The starting design was a 121-residue nanobody directed at a protein containing a methylated-DNA-[protein]-cysteine S-methyltransferase DNA-binding domain.

Target sequence: MTDETRELIWRTVARIPPGQVATYGQVAREAGLGRRARMVGRALRSLPPGSDVPWHRVVNARGEISLPASGDSGQEQRRRLQAEGIVFSDGRIDLDRFRWQPSLDELLWGPPDP

Starting nanobody: QVQLVESGGGLVQAGDSLRLSCAASGLTSSIFALGWFRQAPGREREFVASILVIIGITYGTDSVKGRFAISRDNAKNTMYLQMNSLKPEDTAVYYCAARTIGFSGELTDYWGQGTQVTVSS

Predicted structure:
């Protein structure tokens, strides 16, 4: 993965507002990477320590935290999301309620309407 | 600063072809997409075609599919719109554009000054 691609992913994640979440697939599409959701995961794992990129706002397609518990990253992600007002029910976030909805103007360059 | 300059417009007859060029300078590694838009008199500017810079996938609006093709020459920092089988309804000012994403996630669009394409019947 090139430095340019990684930076584009990080900048795309920075667009997600507090109190909202995006899926890995959604971030890939918003970064202009098509359906390359795995690249998003790889880019987020390569964040330098102390980064302000809101990696905690990225969840899987089921609304679940998918980061391994190594170093308690999953607990930290949950804590940050809860501090922003995200609600978990049975380990899942209700994406109908909390999913990031970029403006229509931000979508005019992409594929046709969903 | 980013500058986009279109060329290749002109007056042609229905059925003819044209190739528009967009020379770009000042573009950074944060470029999300490059694209073409058009605006006919009395109408809103509309999307024509785009290319995603990293993966090279292209998109085109339905009215131009099969007739127009966007392409990019990275070595010359130039984007093209090949327009075939032109129709009078393709008459418009054509703008090239670039979309970038800033460090804090802000989207910025850059626009050229436009080039006139006129298709007579």
């Amino acid at each position: 993965m090139t430095d340019e691609t990684r930076e584009l992913i990080w900048r795309t994640v920075a667009r997600i507002p507090p109190g909202q979440v995006a899926t890995y697939g959604q971030v890939a599409r918003e970064a202009g990477l098509g359906r390359r959701a795995r690249m998003v995961g790889r880019a987020l794992r390569s964040l330098p320590p102390g980064s302000d990129v809101p990696w905690h706002r990225v969840v899987n397609a089921r609304g679940e935290i998918s980061l391994p518990a190594s170093g308690d990253s999953g607990q930290e992600q949950r804590r940050r999301l809860q501090a922003e007002g995200i609600v978990f029910s049975d380990g899942r976030i209700d994406l109908d309620r909390f999913r990031w909805q970029p403006s229509l103007d931000e979508l005019l360059w992409g594929p046709p309407d969903p | 600063q980013v500058q986009l300059v279109e060329s290749g417009g002109g007056l042609v007859q229905a059925g003819d072809s044209l190739r528009l060029s967009c020379a770009a300078s000042g573009l950074t590694s944060s470029i999300f997409a490059l694209g073409w838009f058009r605006q006919a008199p009395g109408r809103e500017r509309e999307f024509v075609a785009s290319i995603l810079v990293i993966i090279g996938i292209t998109y085109g609006t339905d009215s131009v599919k099969g007739r127009f093709a966007i392409s990019r020459d990275n070595a010359k920092n130039t984007m093209y719109l090949q327009m075939n089988s032109l129709k009078p309804e393709d008459t418009a000012v054509y703008y090239c554009a670039a979309r970038t994403i800033g460090f804090s996630g802000e989207l910025t669009d850059y626009w050229g000054q436009g080039t006139q394409v006129t298709v007579s019947s």

Every structure and binding outcome described here was computed rather than measured. Numbering is sequential along each chain, with no antibody scheme, and residues belong to the nanobody unless marked as the target's.

The nanobody gathered Ala33, Phe37, Phe47, Ala97 and Arg99 around target Trp109, whose backbone formed a hydrogen bond with Ser50. CDR2 lay against the target loop spanning Gly32 to Arg36. Ser30, Ile101 and Phe103 met target Arg11 on a helix, while Leu107 rested on target Arg15 and Glu106. Each mutant was compared with its parent, the best design up to that point.

## Mutant 1: positions 52, 102 and 103

Binding was evaluated for glutamate in place of Leu52, serine in place of Gly102 and arginine in place of Phe103, which together hurt predicted binding. Leu52 had contacted target Gly32, while Phe103 and, marginally, Gly102 had met target Arg11. The mutant could not be placed reliably, so its contacts were unknown.

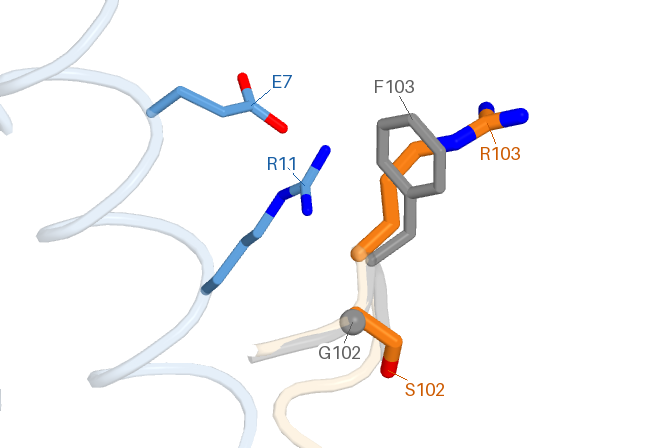
Arginine in place of Phe103 and serine in place of Gly102, overlaid on the parent's pose, with old side chains gray, new ones orange, and target Glu7 and Arg11 blue. Here and below, any dashes link polar atoms that lie close in one sampled model; some don't hold up in repeat predictions, and the text doesn't count them.

## Mutant 2: positions 34, 50 and 104

According to the prediction, the mutant with phenylalanine in place of Leu34, glutamate in place of Ser50 and aspartate in place of Ser104 bound worse than the parent. Leu34 had grazed target Trp109, and Ser104 target Ala14. No dependable structure emerged, but a long, charged glutamate may have been ill suited to Ser50's backbone hydrogen bond.

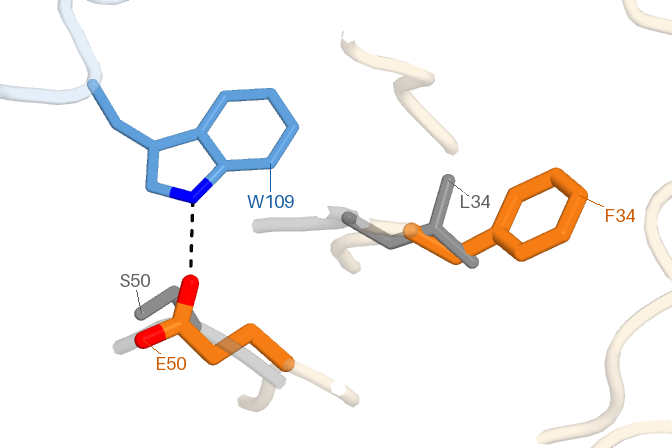
Glutamate in place of Ser50 and phenylalanine in place of Leu34, with target Trp109.

## Mutant 3: positions 98 and 103

Given valine in place of Ala98 and arginine in place of Phe103, the nanobody was expected to bind less strongly. These CDR3 positions had lain near target Trp109 and Arg11, respectively. The new arrangement was too uncertain to explain the loss.

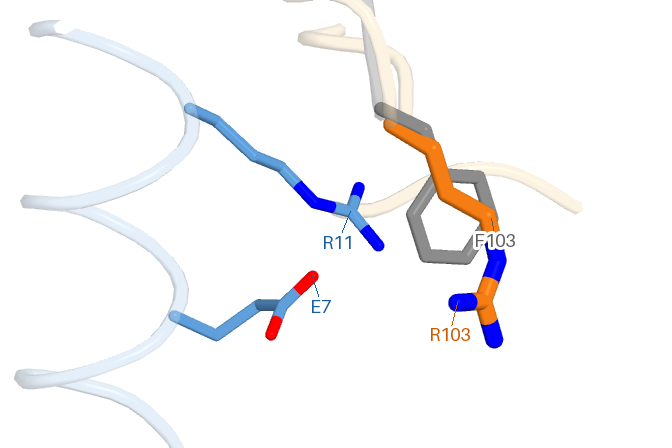
Arginine in place of Phe103, with target Glu7 and Arg11.

## Mutant 4: positions 55, 103 and 107

Methionine in place of Ile55, arginine in place of Phe103 and alanine in place of Leu107, set against the parent, gave weaker computed binding. All three original side chains had made contact, Ile55 with target Leu33 and Arg36. Lost hydrophobic packing was a plausible cause, though the mutant's placement remained unresolved.

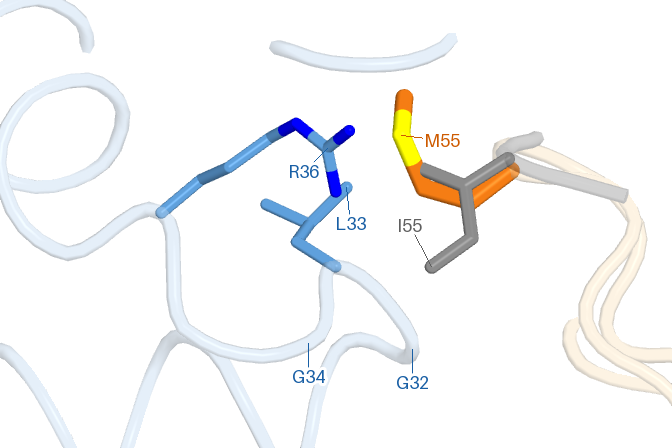
Methionine in place of Ile55, with target Gly32, Leu33, Gly34 and Arg36.

## Mutant 5: positions 32, 107 and 109

Engineering in leucine in place of Phe32, aspartate in place of Leu107 and glutamate in place of Asp109 made a looser predicted partner. Phe32 had covered target Ala31 and Gly32, and Asp109 had skimmed target Trp109. Aspartate at 107 may have been repelled by target Glu106, but there was no trustworthy geometry to confirm this.

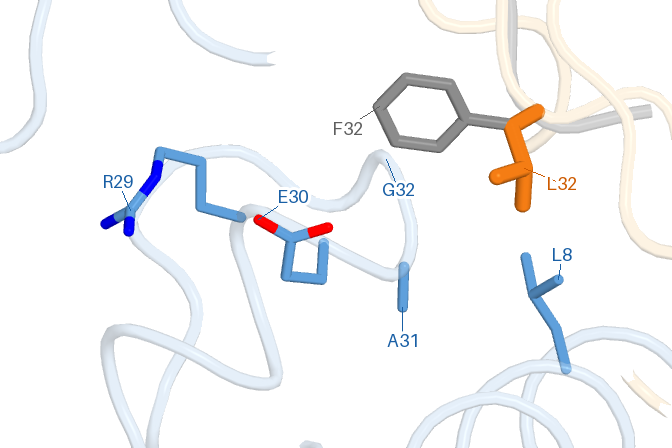
Leucine in place of Phe32, with target Leu8, Ala31 and Gly32.

## Mutant 6: positions 29, 97 and 98

With aspartate in place of Ser29, isoleucine in place of Ala97 and valine in place of Ala98, modelled binding was weaker than the parent's. Ser29 had touched target Glu4, and Ala97 target Trp109. Repulsion at the first site or crowding at the second was conceivable, although the model settled on no clear orientation.

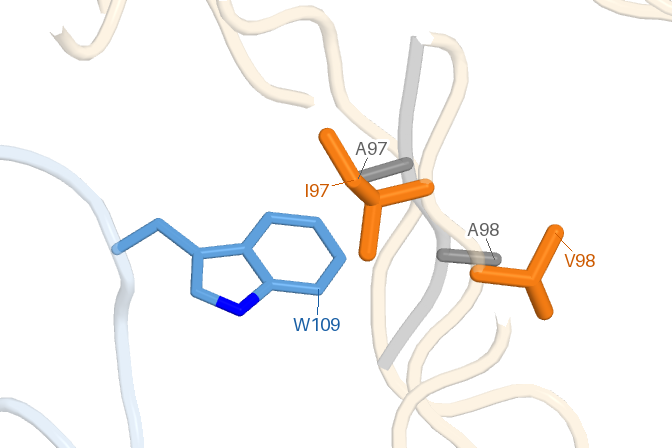
Isoleucine in place of Ala97 and valine in place of Ala98, with target Trp109.

## Mutant 7: position 98

Valine in place of Ala98 was evaluated alone, and it hurt predicted binding. The alanine had only brushed target Trp109, and without a reliable mutant structure the contacts offered no explanation.

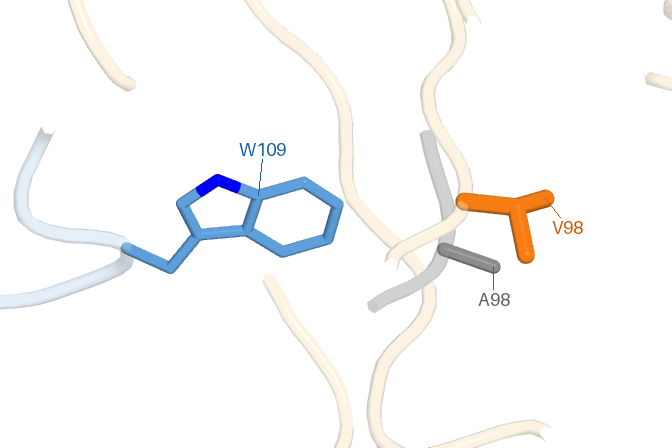
Valine in place of Ala98, with target Trp109.

## Mutant 8: positions 52, 55 and 99

The mutant carrying tryptophan in place of Leu52, glutamate in place of Ile55 and tryptophan in place of Arg99 was predicted to bind far worse. Arg99 had leaned on target Trp109 and hydrogen-bonded to the backbone of target Glu106. Replacing it along with two CDR2 contacts probably disturbed much of the interface, and no convincing complex resulted.

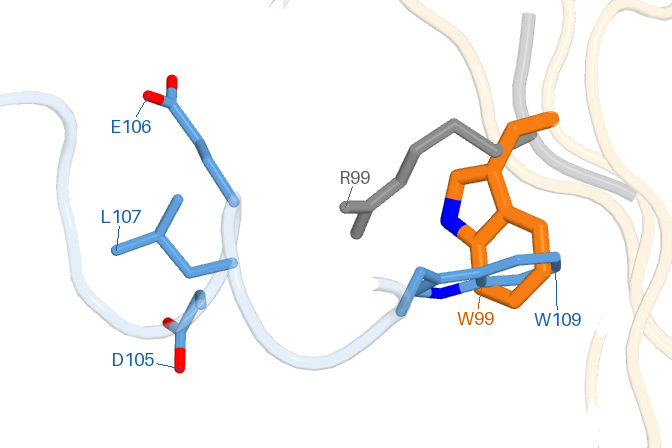
Tryptophan in place of Arg99, overlaid on the parent's pose, with target Asp105, Glu106, Leu107 and Trp109.

## Mutant 9: positions 29, 102 and 103

Given arginine in place of Ser29, aspartate in place of Gly102 and tyrosine in place of Phe103, the nanobody was expected to bind less strongly. The original residues had faced target Glu4 and Arg11. With the new contacts undetermined, no single mutation could be blamed.

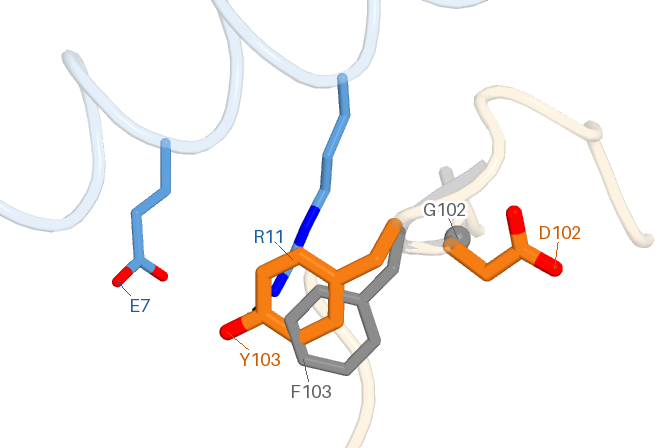
Tyrosine in place of Phe103 and aspartate in place of Gly102, with target Glu7 and Arg11.

## Mutant 10: position 35

Tyrosine in place of Gly35, compared with the parent, gave far weaker computed binding. The glycine had lain just within reach of target Trp109. Although the mutant's orientation was uncertain, its ring may have filled space that the target's tryptophan needed. The starting design remained the parent.

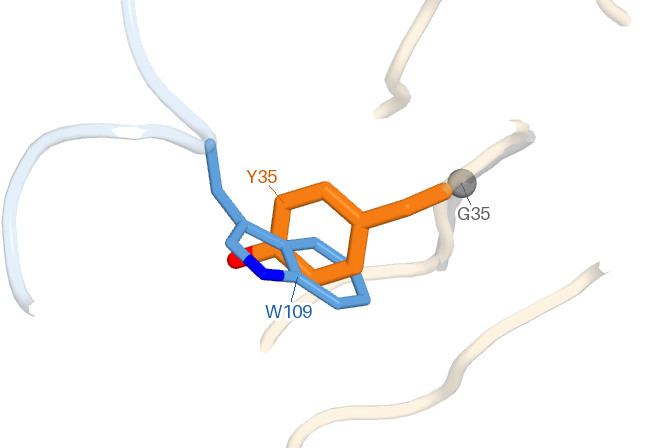
Tyrosine in place of Gly35, overlaid on the parent's pose, with target Trp109.

## Mutant 11: positions 30, 98 and 103

Introducing glycine in place of Ser30, valine in place of Ala98 and arginine in place of Phe103 made a tighter predicted partner, which became the parent. Position 30 gave up its hydrogen bond to target Arg11, and Ser29 formed one instead. Val98 scarcely reached target Trp109, while Arg103 sat near the like charge of target Arg11.

Only Gly30 distinguished this design from mutant 3, so it made the difference in that background, perhaps by letting CDR1 settle differently.

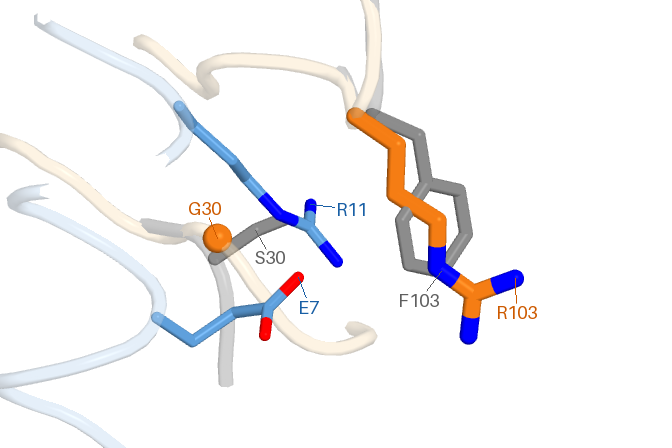
Arginine in place of Phe103 and glycine in place of Ser30, with target Glu7 and Arg11.

## Mutant 12: position 55

With alanine in place of Ile55, modelled binding was stronger, and the mutation was kept. The isoleucine had pressed against target Gly32 and Leu33, whereas alanine hardly reached the former. Ile54 also left target Leu8, so local packing did not explain the gain. It may have arisen in CDR3, where Ile101 reached target Arg15 and Arg103 formed a salt bridge with target Glu7.

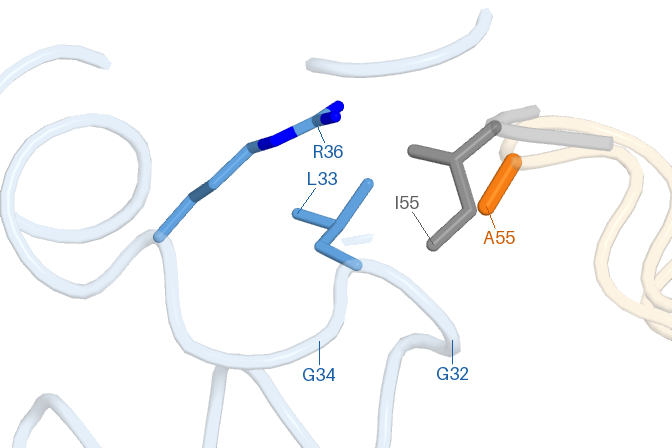
Alanine in place of Ile55, with target Gly32, Leu33, Gly34 and Arg36.

## Mutant 13: positions 29, 30 and 32

Binding was evaluated for arginine in place of Ser29 and leucine in place of both Gly30 and Phe32, which greatly helped predicted binding. All three were carried forward.

Where glycine had offered almost nothing, Leu30 lay across target Glu4, Glu7, Leu8 and Arg11. Such a helix face can suit leucine because even charged side chains have nonpolar stems. Leu32 kept target Ala31 but exchanged target Leu8 and Gly32 for target Leu108, which Leu52 now also reached. Ile54 regained target Leu8, and Arg99 added a hydrogen bond to the backbone of target Asp105.

Arg29 made no lasting contact, Ile101 left target Leu8, and the Arg103 salt bridge disappeared. The new packing apparently outweighed these losses, though no mutation's share was isolated.

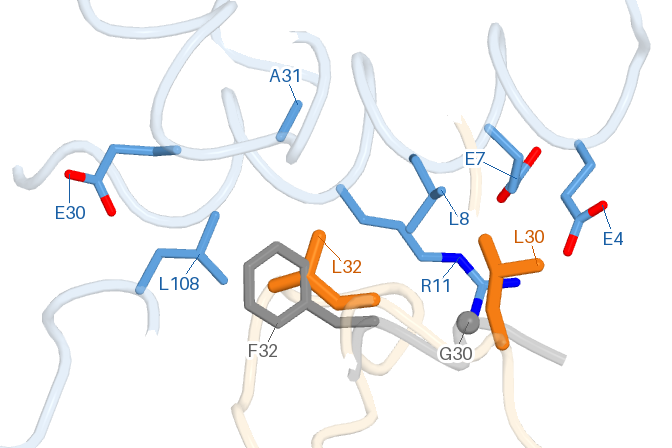
Leucine in place of Phe32 and Gly30, with target Glu4, Glu7, Leu8, Arg11, Ala31 and Leu108.

## Mutant 14: position 107

According to the prediction, the mutant with glycine in place of Leu107 bound far worse than the parent, and it was dropped. Contact with target Arg15 and Glu106 vanished at this position. Leu32 and Leu52 also lost target Leu108, and Ser50 no longer packed against target Trp109, suggesting that the leucine had braced the wider interface.

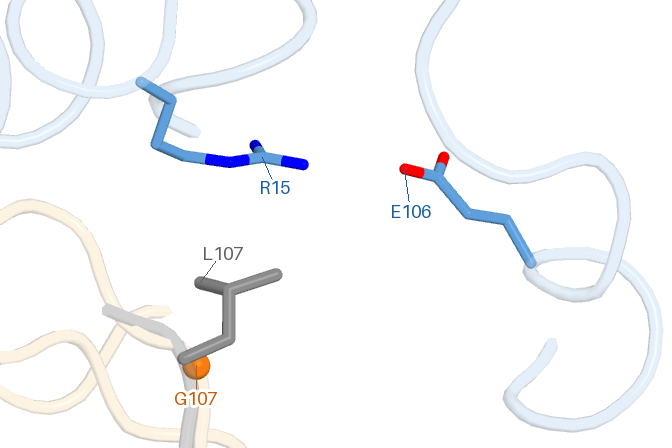
Glycine in place of Leu107, with target Arg15 and Glu106.

## Mutant 15: positions 55 and 102

Given leucine in place of both Ala55 and Gly102, the nanobody was expected to bind more strongly, and it became the parent. Leu55 retained target Leu33 and extended to target Arg36, while Leu102, like the glycine, only grazed target Arg11. Leu52 gained target Pro111, and Ile54 traded target Glu4 for target Ala31. The contacts pointed to fuller CDR2 packing, but neither mutation was tested alone.

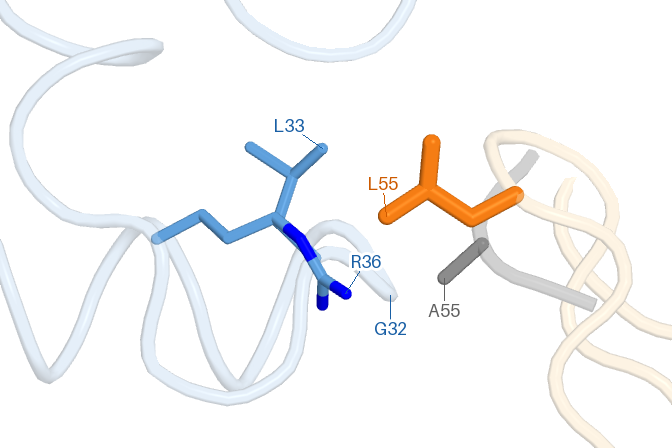
Leucine in place of Ala55, with target Gly32, Leu33 and Arg36.

## Mutant 16: positions 30, 52 and 102

Engineering in serine in place of Leu30, glutamate in place of Leu52 and serine in place of Leu102 made a far looser predicted partner. Ser30 offered a hydrogen bond to target Arg11 instead of broad packing, Glu52 kept target Gly32 but lost target Leu108 and Pro111, and position 102 stayed peripheral. Leu32, Ile54 and Arg99 also shed contacts. Polar groups seemed poor substitutes for the lost nonpolar surface, and the parent was retained.

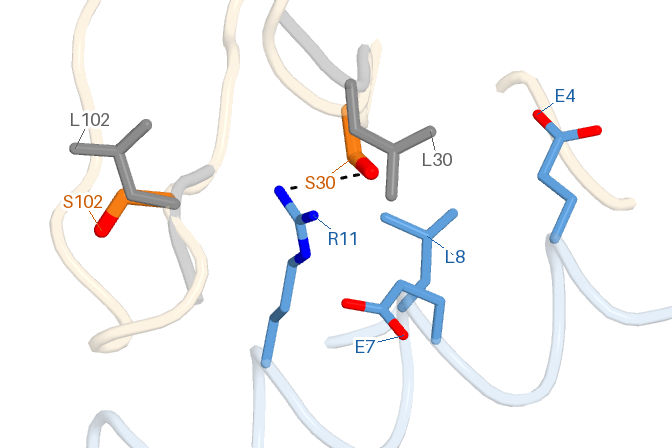
Serine in place of Leu30 and Leu102, with target Glu4, Glu7, Leu8 and Arg11.

## The resulting interface

Mutant 15 was the best overall, with a confidently modelled interface and far better predicted binding than the start. It carried Arg29, Leu30, Leu32, Leu55, Val98, Leu102 and Arg103.

Final nanobody: QVQLVESGGGLVQAGDSLRLSCAASGLTRLILALGWFRQAPGREREFVASILVILGITYGTDSVKGRFAISRDNAKNTMYLQMNSLKPEDTAVYYCAVRTILRSGELTDYWGQGTQVTVSS

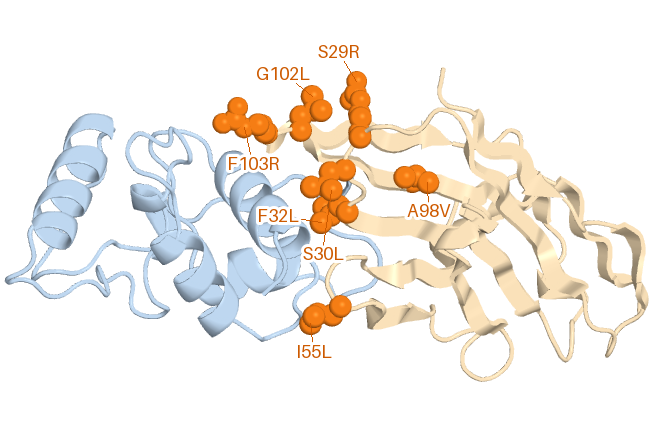
The final complex, with the target pale blue, the nanobody pale orange and side chains differing from the start as orange spheres.

The predictions favored a roomy site for target Trp109, with small residues at 33, 35 and 97, aromatic walls from Phe37 and Phe47, and Ser50 and Arg99 hydrogen-bonding to the target backbone. Much of this site was retained without being tested residue by residue. Around it they favored aliphatic side chains: Leu30 and Ile101 on the helix bearing target Arg11, Leu32 and Leu52 against target Leu108, Ile54 and Leu55 on target Leu33, and Leu107 across target Arg15 and Glu106.

They most clearly disfavored a bulky ring at 35 and loss of the side chain at 107. Combinations that put acidic residues at 50, 52, 55 or 107, or replaced Arg99, also fared poorly. Size alone was no guide at 55, where alanine surpassed isoleucine, and Val98 and Arg103 appeared in favored designs only once position 30 had changed.